Student: The target is a DUF1062 domain-containing protein from the Terrabacteria group: MAFANPKNSIRRCKLSYTNRDENSNTPNESFKVIRKCSVCGKKSIFVNSNKFRVNANGNRIDIWLIYQCRKCKHTYNLTIYERLKKDTLSLELYTSFMENDETLAREYGTDKSIFVKNKAVIDMSSKGGR

The starting nanobody, numbered sequentially, is: QVQLVESGGGLVQAGGSLRLSCAASGFTFRINIMAWYRQAPGKEREWVAAIKTATGSTKYADSVKGRFTISRDNAKNTVYLQMNSLKPEDTAVYYCYVLSRRPYWGQGTQVTVSA

Predicted structure:
């Protein structure tokens, strides 16, 4: 099954300029995760790398948010979407994941539900959240 | 029970305007992206516009830029599509789409633009 592909993305991105949030709010920082790092061998803080991992297998897509040990950069991938059908994404949305839209990645890192889904322990020590 | 309910479709003359609404209810998870898709008879479903719910950042398909505006009510899980300068080519069933833990689709609302 092919993408839900409306067309090409010819530039003329003047609208991306006007597409910014009209409010002056700044998104909260991504949560940090506490977990044992298999490379460091001890409990460490993992931070949002603002990058996605995307795997396409047939007409299904898996998407993870990549977290990294703050000390050694060993990765810990949080599952965002499992077996998402390609026809549920426009080419533009799919490209946002493939090209690591950093604002989108940071936004996912502010959503407590993905940490619950992944059984991840959020670092509540005042950094990365409210 | 997750539900997406579209409204605001109808018949309008070319050059006219319509405002579509999509009310999202039953979500216990954060909604990340809300969007509109459309499907004309005999054609593939195509993306129209999307809004990132945390920032309000928007993106549009080239065919609707400058004519359509997607917006969200901050107090509700409701997204709107303001469609101005409508053309017969905009005739389609318009579907609300929400990407949360997984994709969710509405049942669609018909928009018909007469010459």
């Amino acid at each position: 099954m092919a993408f839900a592909n409306p067309k090409n993305s010819i530039r003329r991105c003047k609208l991306s300029y006007t597409n910014r949030d009209e409010n002056s709010n700044t998104p909260n920082e991504s949560f940090k995760v506490i977990r044992k790092c298999s490379v460091c061998g001890k409990k460490s803080i993992f931070v949002n790398s603002n990058k996605f991992r995307v795997n396409a297998n047939g007409n299904r897509i898996d998407i993870w948010l990549i977290y990294q040990c703050r000390k050694c950069k060993h990765t810990y991938n949080l599952t965002i979407y499992e077996r998402l059908k390609k026809d549920t994404l426009s080419l533009e949305l799919y490209t946002s994941f493939m090209e690591n839209d950093e604002t989108l990645a940071r936004e996912y890192g502010t959503d407590k539900s993905i940490f619950v889904k992944n059984k991840a322990v959020i670092d509540m020590s005042s950094k990365g959240g409210r | 029970q997750v539900q997406l309910v579209e409204s605001g479709g109808g018949l309008v003359q070319a050059g006219g305007s319509l405002r579509l609404s999509c009310a999202a209810s039953g979500f216990t998870f954060r909604i990340n992206i809300m969007a509109w898709y459309r499907q004309a008879p005999g054609k593939e479903r195509e993306w129209v516009a999307a809004i990132k719910t945390a920032t309000g950042s928007t993106k549009y398909a080239d065919s609707v830029k400058g004519r359509f505006t997607i917006s969200r009510d901050n107090a509700k899980n409701t997204v709107y599509l303001q469609m101005n300068s409508l053309k017969p080519e905009d005739t389609a069933v318009y579907y609300c789409y929400v990407l949360s833990r997984r994709p969710y689709w509405g049942q669609g609302t018909q928009v018909t633009v007469s010459a």

All structures and binding outcomes here are computed predictions rather than measurements. What does I33Y do in the first round?

Tutor: It is predicted to weaken binding. In CDR1, I33 rests against the target's helical L93, while the tyrosine variant has no reliable placement. The ring may be too bulky for this hydrophobic contact.

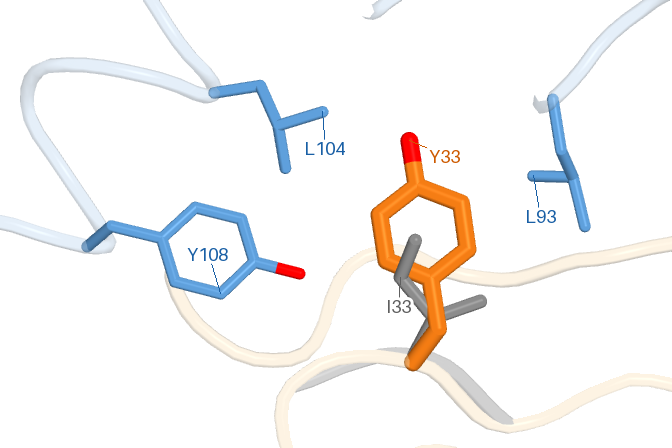
I33Y is overlaid on the earlier pose near L93, L104 and Y108, with the old side chain gray, the new one orange and target residues blue. Here and below, any dashes link polar atoms that lie close in one sampled model; the description keeps to bonds found in a majority of the models.

Student: What about P103D in CDR3?

Tutor: That is a predicted loss. Proline lies against target L84 and T88, and with aspartate the binding pose is uncertain. A charge probably suits the leucine poorly, and the loop also gives up proline's rigidity.

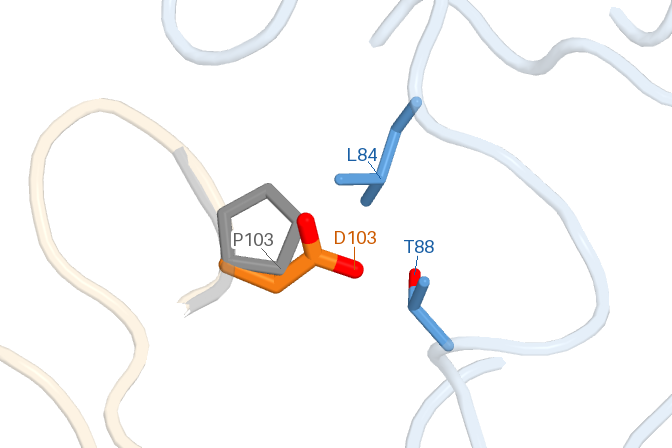
P103D is overlaid on the earlier pose beside target L84 and T88.

Student: And R30I with A54R?

Tutor: The pair is predicted to be harmful. In CDR1, R30 forms a salt bridge with target D111 and a hydrogen bond to the E107 backbone, while A54 in CDR2 touches E107. Isoleucine cannot make those polar bonds, but no dependable pose emerges and neither edit can be blamed alone.

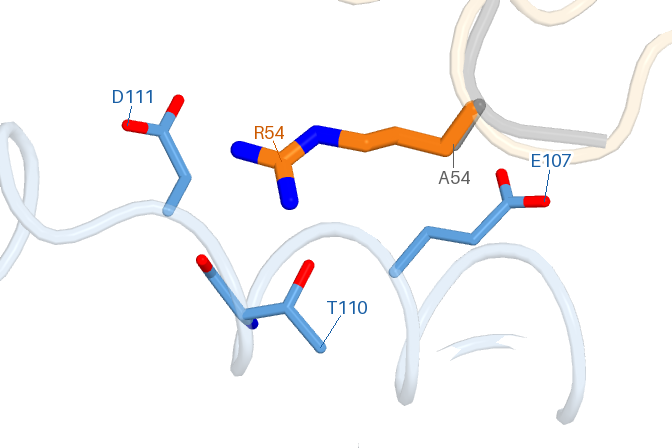
A54R is overlaid on the earlier pose near target E107, T110 and D111.

Student: How does S100R fare?

Tutor: It is predicted to weaken binding. This CDR3 serine hydrogen-bonds through its backbone to Y81 on a target strand. Arginine has the same backbone yet gives no trustworthy pose, so the contacts leave the result unexplained.

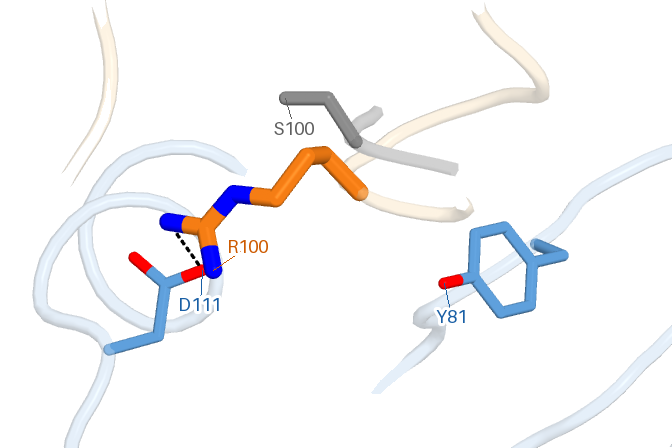
S100R is shown with target Y81 and D111.

Student: And next door, L99Y?

Tutor: A loss is predicted. Leucine nestles against the target's aromatic Y81 and F97, whereas the tyrosine variant cannot be placed with confidence. A rigid ring may fit this space less well.

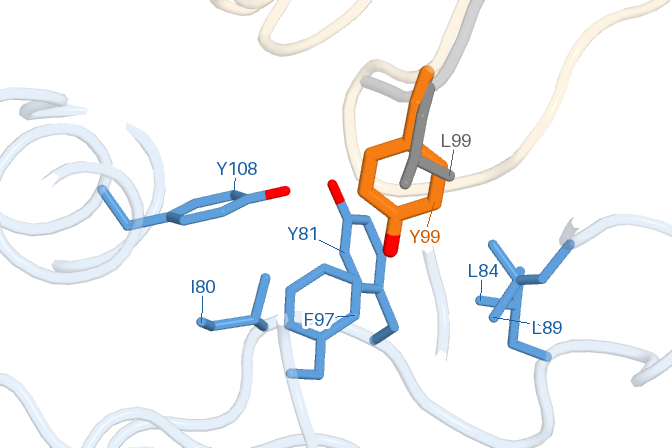
L99Y is overlaid on the earlier pose among target residues including Y81 and F97.

Student: What happens with N32I in CDR1?

Tutor: It is predicted to be harmful. N32 sits against target Y108, and isoleucine leaves the pose unresolved. The site may prefer a polar amide to a branched hydrocarbon.

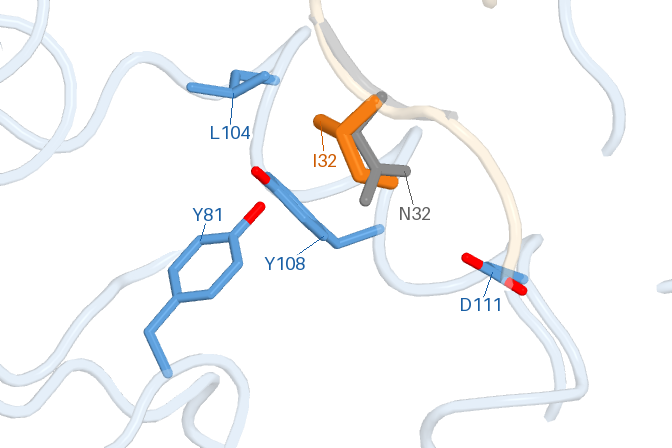
N32I is overlaid on the earlier pose near target Y81, L104, Y108 and D111.

Student: What about K52Q together with Y97H?

Tutor: They bring a predicted loss. K52 in CDR2 forms a salt bridge with target D101, and Y97 in CDR3 leans on target T88 and hydrogen-bonds to its backbone. The variant has no reliable pose. Losing lysine's charge or tyrosine's reach could each be responsible.

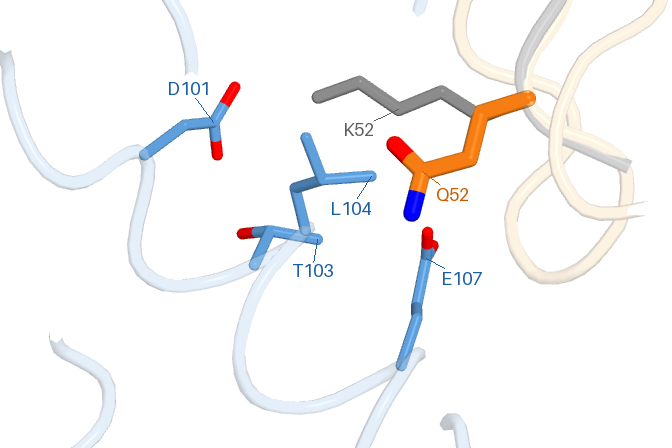
K52Q is overlaid on the earlier pose near target D101, T103, L104 and E107.

Student: And G56R in CDR2?

Tutor: That is predicted to weaken binding, so the starting design remains the current lead. Glycine only grazes target N19, and the arginine variant's placement is uncertain. So faint a contact explains little, though the loop may need glycine's flexibility.

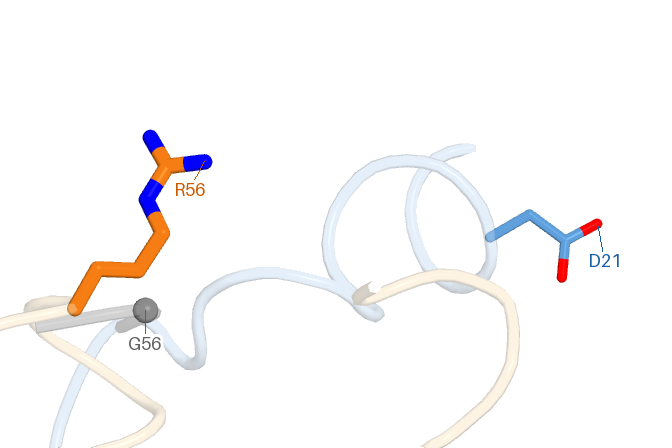
G56R is shown with target D21.

Student: What do F29Q and T55S do together?

Tutor: They are predicted to strengthen binding, and both enter the current lead. In CDR1, Q29 touches target S113 as phenylalanine did, while S55 in CDR2 only brushes target T103, where threonine sat snugly. The pose moves, bringing binder K59 against target E92 but costing R30 its bond to the E107 backbone and framework Y37 its packing against target S90. Glutamine may suit the polar serine, but neither edit can take the credit alone.

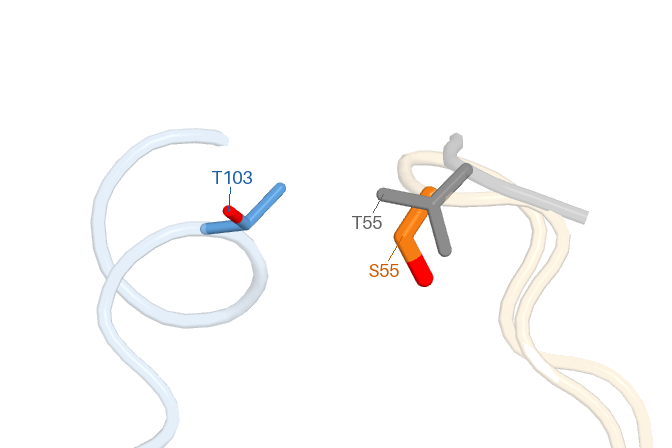
T55S is shown near target T103, with the old binder overlaid on the new pose.

Student: What does A54Q do on that background?

Tutor: It is predicted to be helpful and joins the current lead. Glutamine lies against target E107, as alanine did, and the binder repositions. R30 regains its bond to the E107 backbone, Y37 returns to S90, and K52 meets target L104. Meanwhile K52 loses a hydrogen bond to target S96, and K59 leaves E92. The benefit may come from this overall adjustment.

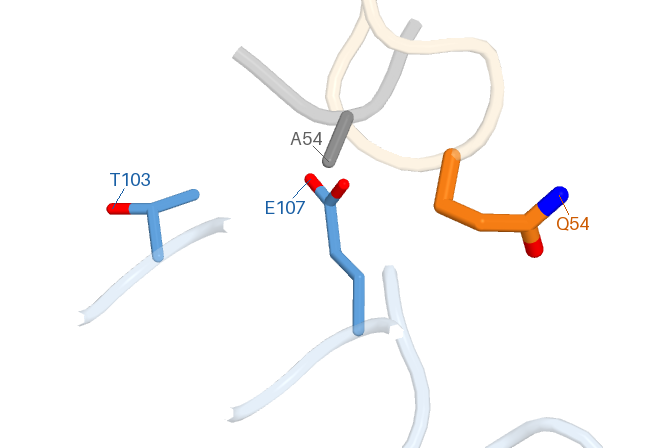
A54Q is shown with target T103 and E107.

Student: And Q29Y?

Tutor: The prediction is a large loss. Glutamine's contact with target S113 gives way to an uncertain pose. An aromatic ring may be less suitable here, although the starting design accommodates phenylalanine, so bulk is an incomplete explanation.

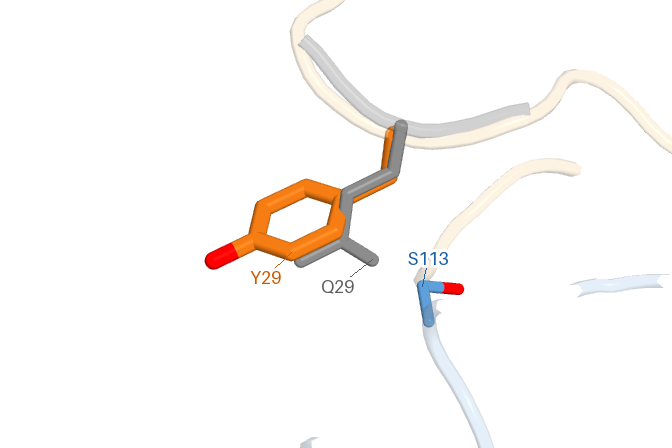
Q29Y is overlaid on the earlier pose beside target S113.

Student: How about R30K with L99F?

Tutor: Together they are predicted to weaken binding sharply, and no dependable pose remains. In the current lead, R30 hydrogen-bonds to target E107 and T110 and touches D111, while L99 rests on target Y81. Lysine keeps the charge but has fewer hydrogen-bond donors, and phenylalanine adds a ring. Either could matter.

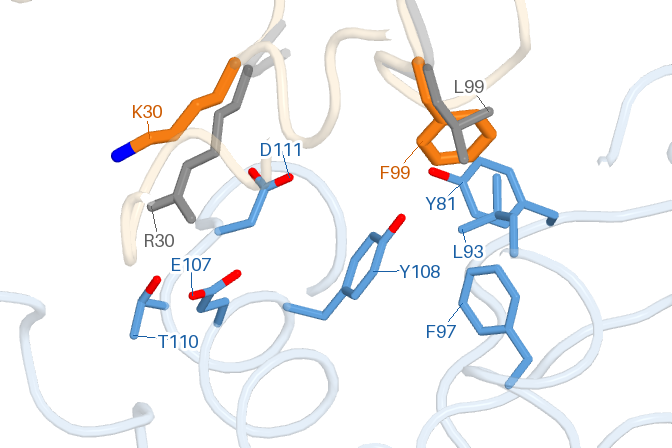
R30K and L99F are overlaid on the earlier pose among target residues including Y81, E107, T110 and D111.

Student: What about L99H?

Tutor: It is predicted to be very harmful. Leucine's contact with target Y81 is replaced by no reliable arrangement. Histidine is smaller than tyrosine but also flat and polar, which suggests a need for aliphatic shape.

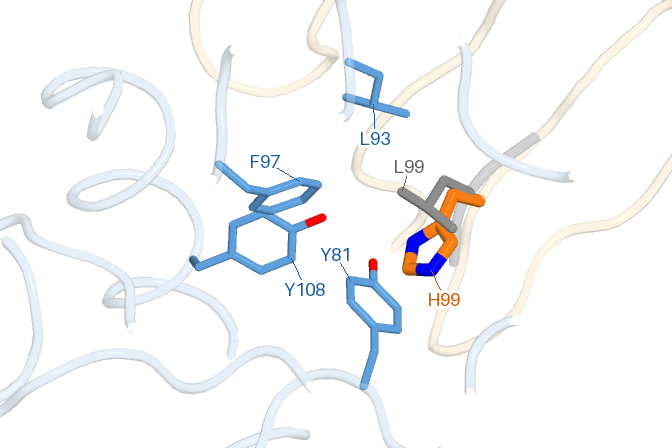
L99H is overlaid on the earlier pose near target Y81, L93, F97 and Y108.

Student: And I33T?

Tutor: A large loss is predicted. I33 now touches both L93 and L104 on the target, and the threonine variant cannot be confidently placed. Since the larger tyrosine also fares poorly, this patch seems to want a medium-sized hydrophobic side chain.

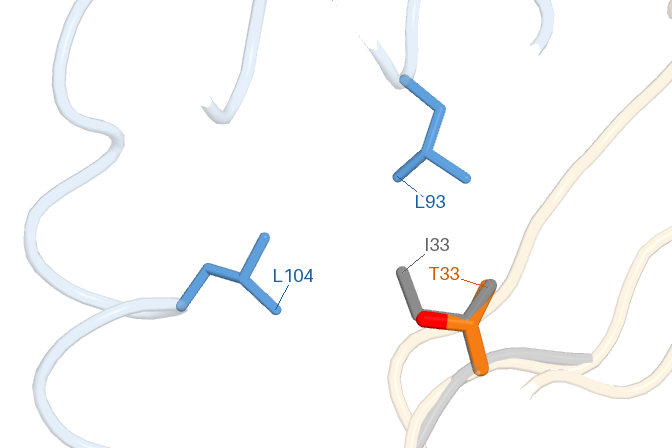
I33T is overlaid on the earlier pose beside target L93 and L104.

Student: What does L99Y do in the current lead?

Tutor: Here it is predicted to weaken binding greatly. Leucine sits against target Y81, and tyrosine again leaves the pose in doubt. The edits carried forward apparently do not make a ring acceptable.

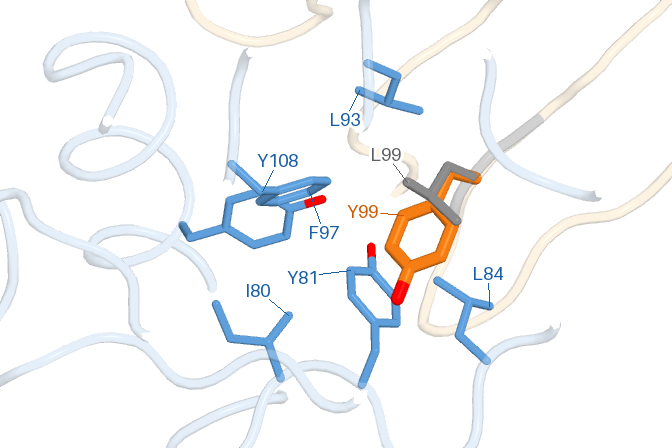
L99Y is overlaid on the earlier pose among target residues including Y81, L93 and F97.

Student: And K52R?

Tutor: It gives a large predicted gain and enters the current lead. Arginine keeps lysine's salt bridge to target D101 and contact with L104, adding a salt bridge to E92 and a hydrogen bond to S96. Its broad, charged tip probably spans these partners better. As the pose shifts, R30 forms a salt bridge with D111, K59 meets E92 and Y97 settles against T88, though R30's bond to the T110 backbone and Y37's packing against S90 are lost.

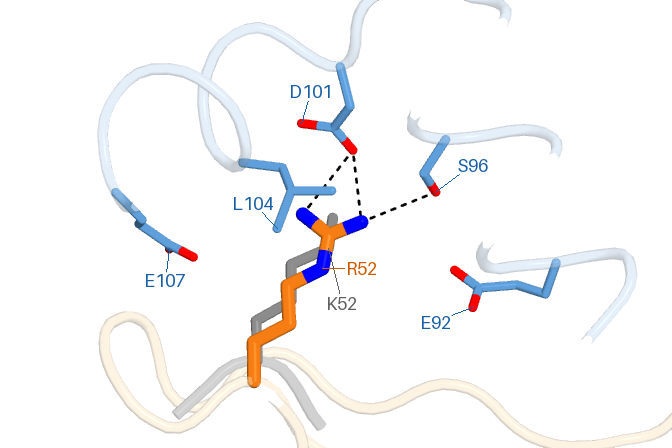
K52R is shown with target E92, S96, D101, L104 and E107.

Student: What about R52H?

Tutor: That is predicted to be very harmful. Histidine still touches target L104 but loses the bonds to E92, D101 and S96, probably because it is shorter and mostly uncharged. Binder K59 takes over bonding to S96 and D101, apparently without compensating.

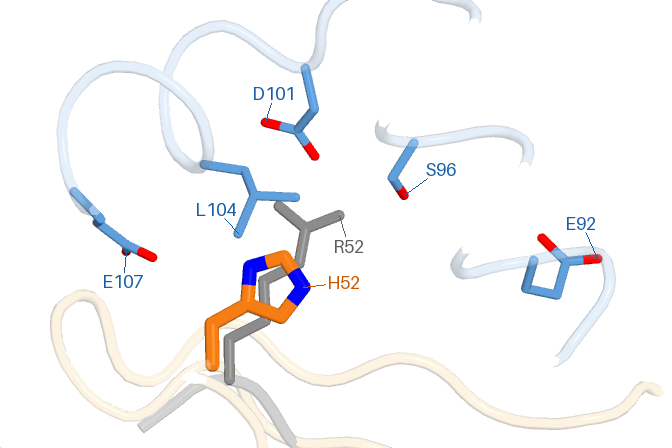
R52H is shown with target E92, S96, D101, L104 and E107.

Student: Which design is best overall?

Tutor: The one carrying F29Q, K52R, A54Q and T55S, with a confidently modelled interface and a large predicted gain over the start: QVQLVESGGGLVQAGGSLRLSCAASGFTQRINIMAWYRQAPGKEREWVAAIRTQSGSTKYADSVKGRFTISRDNAKNTVYLQMNSLKPEDTAVYYCYVLSRRPYWGQGTQVTVSA

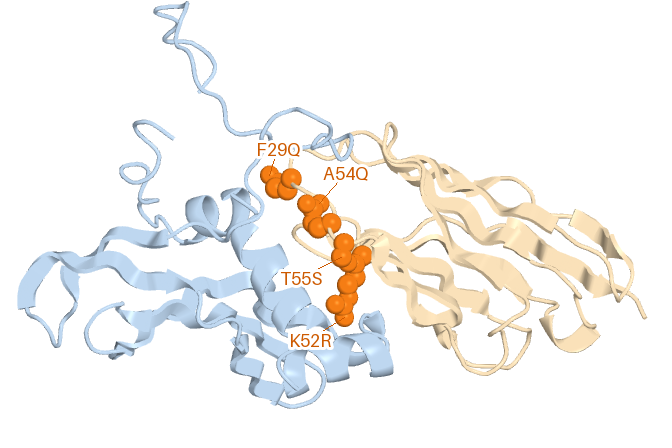
The final complex shows the target in pale blue, the binder in pale orange and the side chains that differ from the start as orange spheres.

Student: What does this target want from a binder?

Tutor: The predictions favor long, positively charged side chains facing its acidic residues: R52 between target E92 and D101, and R30 at D111. They favor medium-sized aliphatic residues on its hydrophobic surface, with I33 against L93 and L99 against Y81.

Neutral polar residues suit the binder positions facing target E107 to S113. Q29 touches S113, Q54 and S55 meet E107, and N32 lies against Y108 while hydrogen-bonding to D111. Elsewhere, binder P103, Y97 and W105 gather around target T88, S100's backbone bonds to Y81, and framework Y37 and W47 meet S90.

The predictions argue against rings at binder position 99, tyrosine at 29, tyrosine or threonine at 33, isoleucine at 32, histidine at 52, arginine at 56 or 100, and aspartate at 103.